Biochemist: What are the sequences?

The target, gammaproteobacterial N-acetyl-gamma-glutamyl-phosphate reductase: MLNTLIVGASGYAGAELVTYVNRHPHMNITALTVSAQSNDAGKLISDLHPQLKGIVDLPLQPMSDISEFSPGVDVVFLATAHEVSHDLAPQFLEAGCVVFRPFRRVSC

The starting antibody Fv: VH: DVKLVESGGGLVKPGGSLKLSCAASGFTFSDYEMSWVRQTPEKRLEWVAIIYSVRGKTYYSDSVKGRFTISRDNAKNTLYLQMSSLKSEDTAMYYCTRDQRRRGSNGYFYYWGQGTSVTVSS VL: DIQMTQSPASLSASVGETVTITCRASGNVNYNVAWYQQKQGKSPQLLVYNGSSSADGVPSRFSGSGSGTQYSLKINSLQPEDFGSYYCQHWRGKIYTFGGGTKLEIK

In silico complex, binder last:
Amino acid sequence: MLNTLIVGASGYAGAELVTYVNRHPHMNITALTVSAQSNDAGKLISDLHPQLKGIVDLPLQPMSDISEFSPGVDVVFLATAHEVSHDLAPQFLEAGCVVFRPFRRVSC
Amino acid sequence: DVKLVESGGGLVKPGGSLKLSCAASGFTFSDYEMSWVRQTPEKRLEWVAIIYSVRGKTYYSDSVKGRFTISRDNAKNTLYLQMSSLKSEDTAMYYCTRDQRRRGSNGYFYYWGQGTSVTVSS
Amino acid sequence: DIQMTQSPASLSASVGETVTITCRASGNVNYNVAWYQQKQGKSPQLLVYNGSSSADGVPSRFSGSGSGTQYSLKINSLQPEDFGSYYCQHWRGKIYTFGGGTKLEIK
Repeated sequence: MLNTLIVGASGYAGAELVTYVNRHPHMNITALTVSAQSNDAGKLISDLHPQLKGIVDLPLQPMSDISEFSPGVDVVFLATAHEVSHDLAPQFLEAGCVVFRPFRRVSC
Repeated sequence: DVKLVESGGGLVKPGGSLKLSCAASGFTFSDYEMSWVRQTPEKRLEWVAIIYSVRGKTYYSDSVKGRFTISRDNAKNTLYLQMSSLKSEDTAMYYCTRDQRRRGSNGYFYYWGQGTSVTVSS
Repeated sequence: DIQMTQSPASLSASVGETVTITCRASGNVNYNVAWYQQKQGKSPQLLVYNGSSSADGVPSRFSGSGSGTQYSLKINSLQPEDFGSYYCQHWRGKIYTFGGGTKLEIK
């Protein structure tokens, strides 16, 4: 079972990744993060994305330093803007994580 | 059923060494992070060490770092704590622990063994 | 680095009462807080994690709440089996810290 962190989890791409990881037989969500200044910090992902109510009701946690979350994490999904992902990816790689960037987002 | 059974505790003099074991059953041992948590005679709970499942990374509390080594043998479903340079403040009941394996439950201690007692005294 | 100050250190209450135990962190722990019950002579048992999530098999009369630096465990309609010690615990990064405990005695 791979411990999985989803960074920048509040948007639509984040919600799709949460659904994917939640259904994956070999991945476990350890935490959902947003930037330290995000207006979504402290909210449940399921309050922002009602299709997740009763399925994944985890808080969106503010992250100011990756060391707050990276210990014991195997896989990181970066659902952040390109500039933020570019900054965070080397840090998580140095911490020993496998890093994935979001797939192409499908608009409804 | 998840079962954790600690052993190897005893009386030891300051500066001595002791190796604790935790026999695990009822789950796929190699899939889980394992920790040692201790309870002092004053009833304080203190996290001691953790070993992660996939890459075997270890972390220690500052009070034991450099003196204790956590390890695991996945073939024997056994967790270990090698304690060296023991001090009187290491006197405690030592518990083997595992998480609940629920979303966001990492970093919490859901399953606990019965504990094994370590007394460091002259 | 982060200290957990738990209050009260001891508490007496009657069956049927509602009690609240509080933990204050020296810095923001952002919902990475758990509560444990330890009955006399037994190992601790997890009640609540992530601030407010109930562990498996925990009665609904136990509820956690809080944010930032202050977290609480509430026990509604206290039962005789609820007496014992209660501990809060935080986790962030590789640091795990317990509060000092609260001994709950039934009058």

Structural biologist: Numbering is sequential along each chain. The heavy-chain loops meet the target around Asn3, Asn22, Ile29 and Pro71 to Asp74, while the light-chain loops cover Pro59 to Pro62 and Glu68. All structures and outcomes here are predictions, untested by experiment.

Biochemist: How does the first round go, heavy-chain p.Glu33Gln with light-chain p.Asn30Gly?

Structural biologist: The predicted effect is strongly negative. Glu33 hydrogen-bonds to target Asn3, and Asn30 rests against target Pro62. The variant has no reliable pose, and either mutation could be responsible.

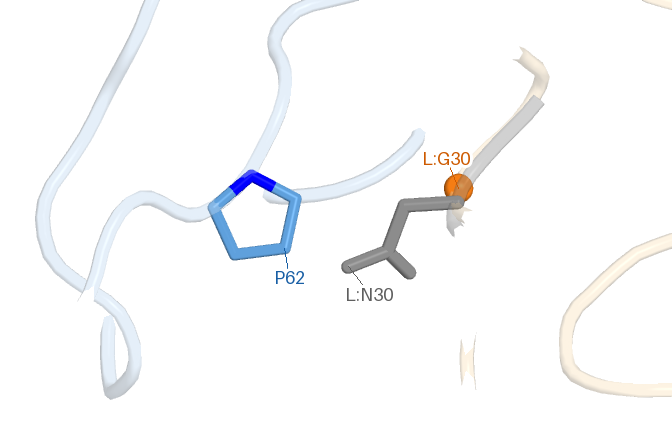
Light-chain p.Asn30Gly near target Pro62, overlaid on the earlier pose, with the old side chain gray, the new orange and the target blue. Only one of the repeated predictions is pictured each time, with dashes for its possible hydrogen bonds; the discussion ignores those that don't recur across predictions.

Biochemist: And heavy-chain p.Gly104Ala?

Structural biologist: It is a far poorer predicted binder. Gly104 makes a backbone-to-backbone hydrogen bond with target Ile29, and alanine leaves the docking uncertain. That close approach may leave no room for a methyl group.

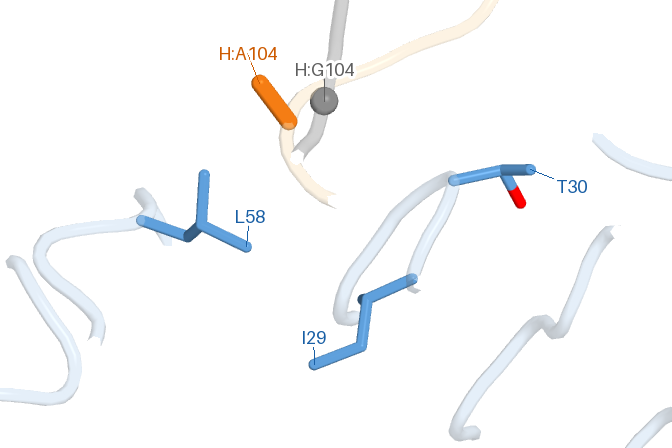
Heavy-chain p.Gly104Ala with target Ile29, Thr30 and Leu58.

Biochemist: What about heavy-chain p.Asp31Asn and p.Tyr59His?

Structural biologist: Together they are computed to be highly unfavorable. Asp31 only grazes target Met1, whereas Tyr59 lies against target Pro71. With no dependable pose, their effects cannot be separated.

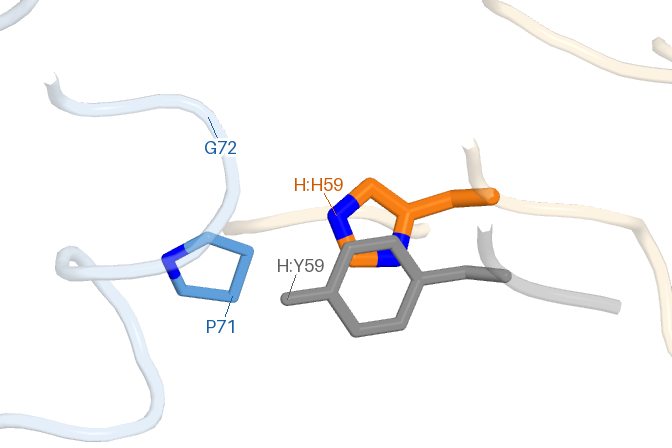
Heavy-chain p.Tyr59His with target Pro71 and Gly72.

Biochemist: What does light-chain p.Arg92Gly do?

Structural biologist: It is expected to reduce affinity sharply. Arg92 hydrogen-bonds to the backbone of target Pro62 and forms a salt bridge with target Glu68. Glycine can replace neither side-chain interaction, which may be why no convincing pose emerges.

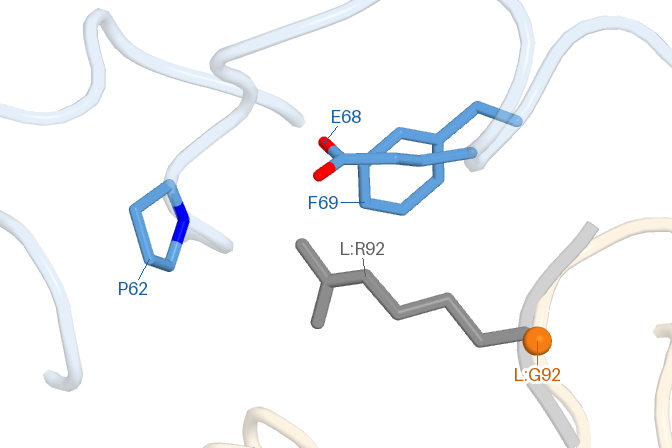
Light-chain p.Arg92Gly, overlaid on the earlier pose, with target Pro62, Glu68 and Phe69.

Biochemist: And light-chain p.Ser52Ile?

Structural biologist: The predicted effect is about neutral, so the start remains the running best. Unlike serine, isoleucine reaches target Leu44 and Pro59, and light-chain Asn30 gains hydrogen bonds. Losses may offset this, including the Arg92 salt bridge and heavy-chain Tyr59's contact with target Pro71.

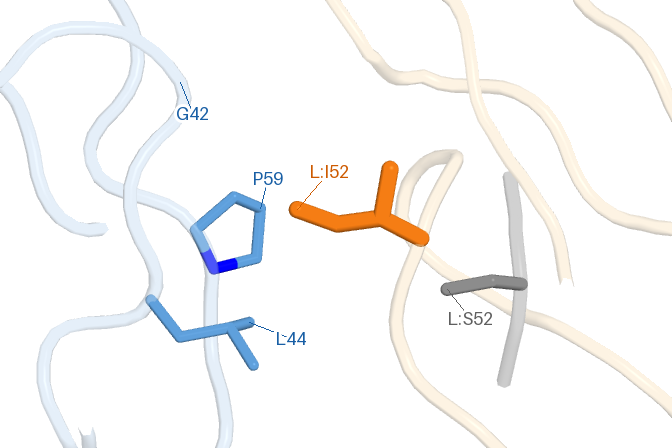
Light-chain p.Ser52Ile with target Gly42, Leu44 and Pro59.

Biochemist: How about light-chain p.Ser53Asn with p.Lys94Arg?

Structural biologist: That pair is a much poorer predicted binder. Ser53 has no consistent contact, while Lys94 leans on target Pro71. The variant's placement is too uncertain to show what goes wrong.

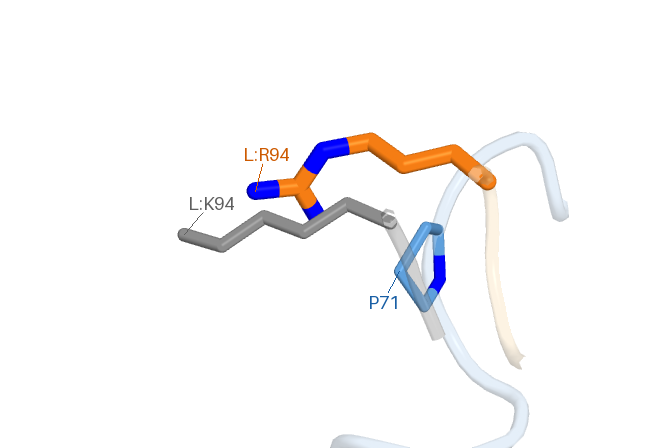
Light-chain p.Lys94Arg with target Pro71.

Biochemist: What happens with heavy-chain p.Tyr59Ser?

Structural biologist: It is computed to be very unfavorable, with no trustworthy pose. Aromatic rings stack well against proline, and serine is probably too small to cover target Pro71 as tyrosine does.

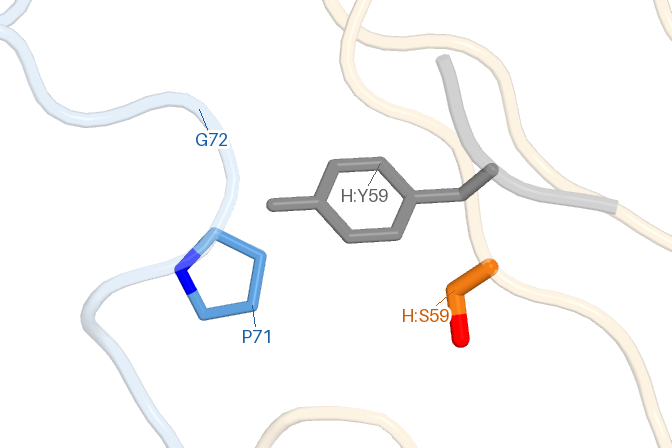
Heavy-chain p.Tyr59Ser with target Pro71 and Gly72.

Biochemist: And light-chain p.Asn30Ser with p.Ile95Ser?

Structural biologist: The predicted effect is positive, and this becomes the running best. Ser30 keeps the packing against target Pro62, neither residue at 95 steadily touches the target, and heavy-chain Arg55 loses a hydrogen bond to target Val73. These contacts do not explain the gain.

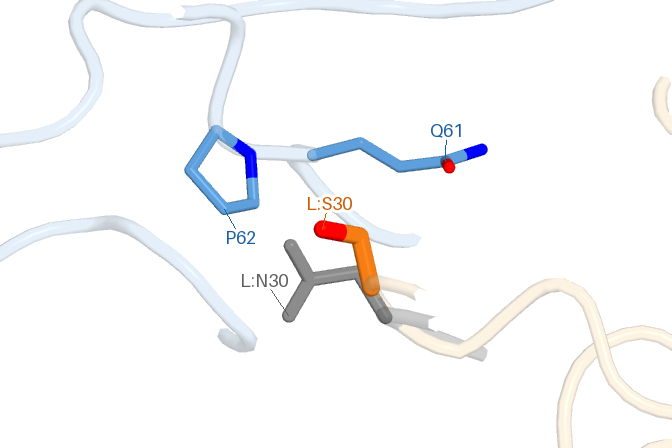
Light-chain p.Asn30Ser with target Gln61 and Pro62.

Biochemist: On that background, what of heavy-chain p.Arg55Pro and p.Arg103Gln?

Structural biologist: They are expected to reduce affinity. Proline gives up Arg55's hydrogen bond to the backbone of target Gly96, and heavy-chain Val54 and Tyr59 lose their packing. Gln103 bonds to the backbone of target Ile29 but lacks arginine's reach to Asn22 and Val56. Either mutation may contribute.

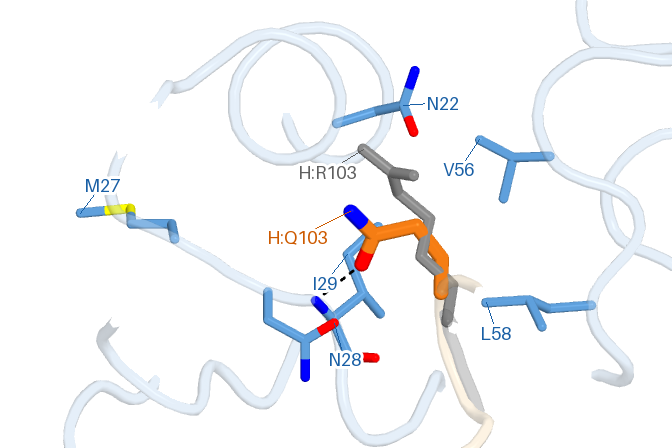
Heavy-chain p.Arg103Gln with target Asn22, Asn28, Ile29 and Val56.

Biochemist: And light-chain p.Lys94Leu?

Structural biologist: It is a poorer predicted binder. Leucine packs against target Pro71 as lysine does, and heavy-chain Arg55 even regains its bond to target Val73, so the contacts leave the decline unexplained.

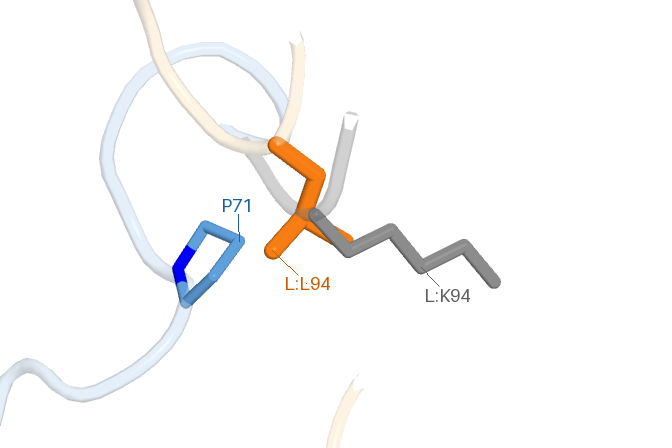
Light-chain p.Lys94Leu with target Pro71.

Biochemist: What about heavy-chain p.Tyr59Glu with light-chain p.Asn32Lys?

Structural biologist: The predicted effect is severely negative, and the pose is unresolved. Glutamate removes the ring over target Pro71, while lysine adds length and charge where Asn32 brushes target Gln61 and Phe69. Tyr59's loss is a plausible cause, but it is not isolated here.

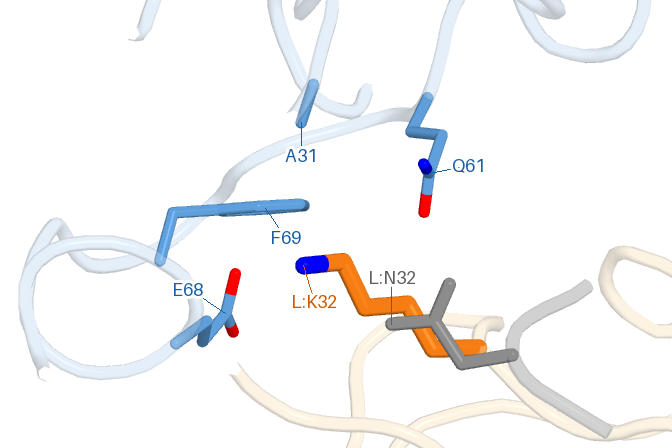
Light-chain p.Asn32Lys with target Gln61, Glu68 and Phe69.

Biochemist: How does heavy-chain p.Arg101Thr fare?

Structural biologist: It is expected to reduce affinity greatly. Arg101 lies against target Met1 and hydrogen-bonds to Asn3, and threonine seems too short for either. Heavy-chain Arg103 also lets go of target Asn22, suggesting that Arg101 supports the whole loop.

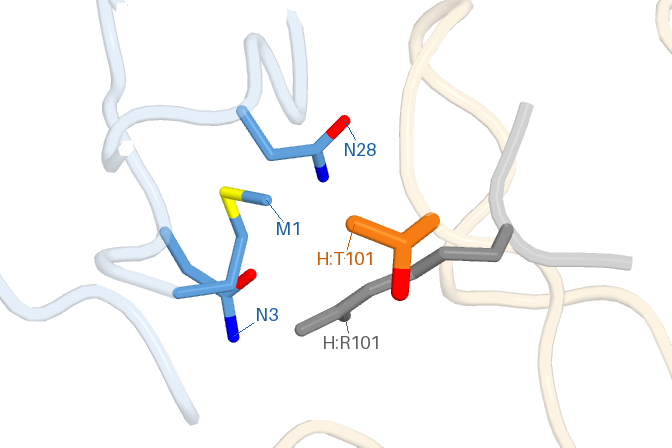
Heavy-chain p.Arg101Thr with target Met1, Asn3 and Asn28.

Biochemist: And light-chain p.Ser52Ile together with p.Ser53Leu?

Structural biologist: This is a better predicted binder and the new running best. Two serines without steady contacts become hydrophobic residues that both pack against target Pro59, plausibly burying its nonpolar ring. Light-chain Ser30 gains hydrogen bonds to target Gln61 and Pro62, although light-chain Gly93 loses one to Glu68. Ile52 alone is neutral in the starting design, but Leu53 is never added alone, so credit goes to the pair.

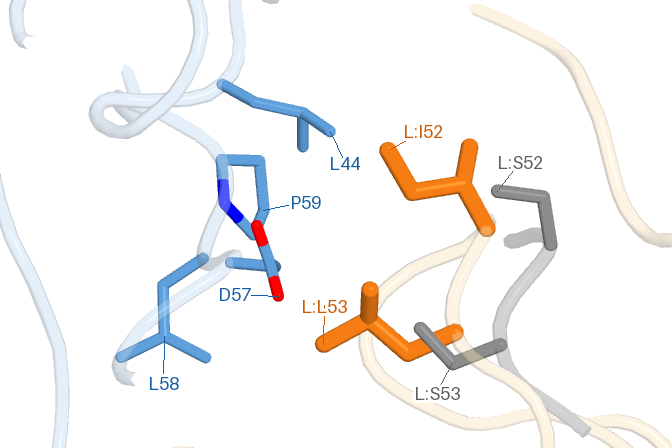
Light-chain p.Ser52Ile and p.Ser53Leu with target Leu44, Leu58 and Pro59.

Biochemist: From there, heavy-chain p.Tyr52Leu with light-chain p.Ser30Tyr?

Structural biologist: They are computed to be strongly unfavorable, with no credible docking. Tyr52 covers target Gly72, and Ser30 bonds to Gln61 and Pro62. Leucine may fit the flat glycine surface poorly, or tyrosine may crowd Pro62.

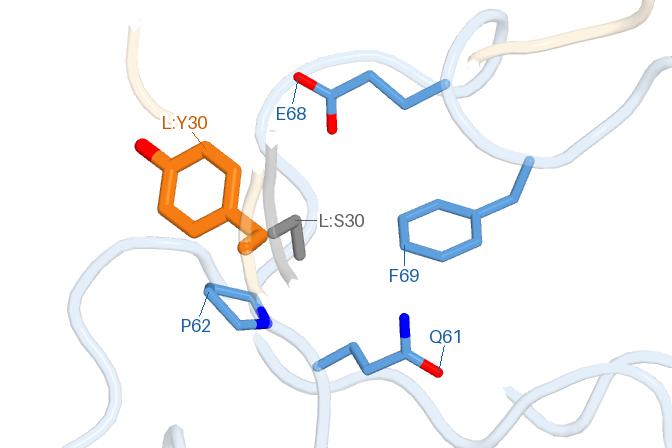
Light-chain p.Ser30Tyr, overlaid on the earlier pose, with target Gln61, Pro62 and Glu68.

Biochemist: What does light-chain p.Leu53His do?

Structural biologist: It is a far poorer predicted binder. Histidine trades packing on target Pro59 for a hydrogen bond to the Asp57 backbone. The pose shifts, and heavy-chain Arg103 leaves target Ile29, Val56 and Leu58. Nonpolar packing apparently serves this position better.

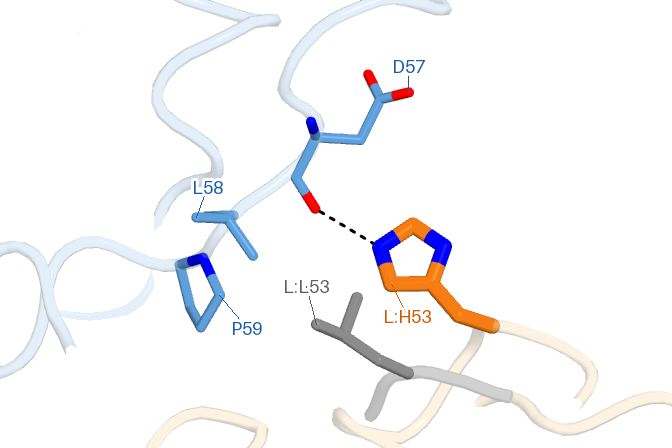
Light-chain p.Leu53His with target Asp57, Leu58 and Pro59.

Biochemist: And light-chain p.Arg92Gly on the running best?

Structural biologist: Here it is expected to enhance affinity, and it is kept. By now Arg92 merely packs against target Glu68, which glycine only skims. Its earlier salt bridge is gone, and light-chain Ser30 bonds to the Pro62 backbone instead. That may make arginine dispensable, though it does not explain the improvement.

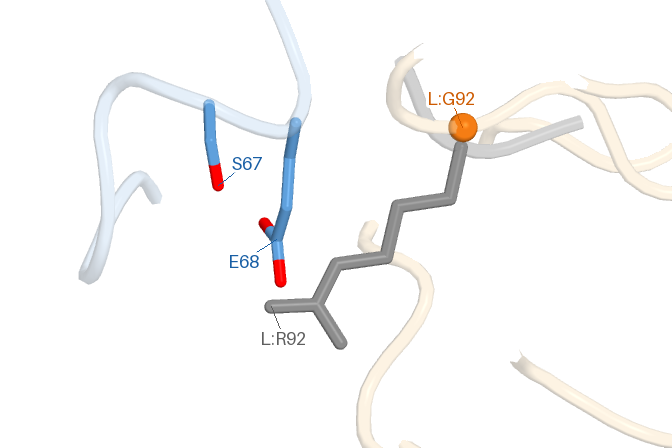
Light-chain p.Arg92Gly with target Ser67 and Glu68.

Biochemist: Which design is best overall?

Structural biologist: That one, a far better predicted binder than the start, with a confidently modelled interface. It carries light-chain p.Asn30Ser, p.Ser52Ile, p.Ser53Leu, p.Arg92Gly and p.Ile95Ser.

Its sequences are: VH: DVKLVESGGGLVKPGGSLKLSCAASGFTFSDYEMSWVRQTPEKRLEWVAIIYSVRGKTYYSDSVKGRFTISRDNAKNTLYLQMSSLKSEDTAMYYCTRDQRRRGSNGYFYYWGQGTSVTVSS VL: DIQMTQSPASLSASVGETVTITCRASGNVSYNVAWYQQKQGKSPQLLVYNGILSADGVPSRFSGSGSGTQYSLKINSLQPEDFGSYYCQHWGGKSYTFGGGTKLEIK

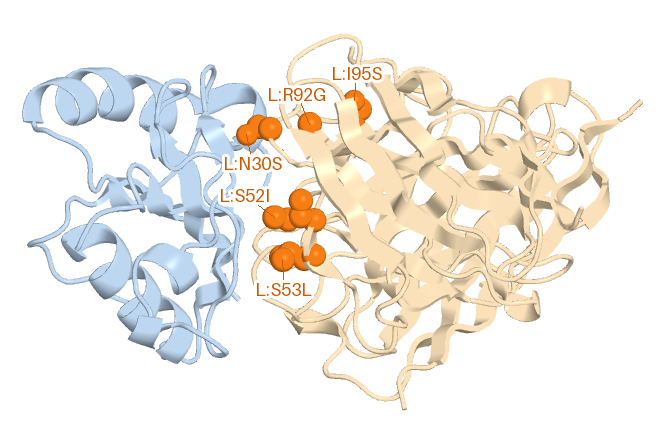
The final complex, with the target pale blue, the binder pale orange and the mutated side chains as orange spheres.

Biochemist: So what does this target want?

Structural biologist: The predictions favor keeping the heavy-chain framework of contacts: Tyr59 on target Pro71, Gly104 against the Ile29 backbone, and the long Arg101, although its own contacts fade in the final model. Less directly tested are heavy-chain Glu33 and Asn106 bonding to target Asn3, Tyr52 on Gly72, Arg55 pairing with Asp74, and Arg103 reaching Asn22.

On the light-chain side, they favor hydrophobic residues at 52 and 53 over target Pro59, a small serine at 30 beside Gln61 and Pro62 (introduced together with Ser95), and lysine over leucine at 94. Glycine at 92 is favored only in the later background, where arginine has lost its polar bonds.

They argue against enlarging heavy-chain Gly104, shortening heavy-chain Tyr59 or Arg101, and swapping light-chain Leu53's packing for histidine's hydrogen bond.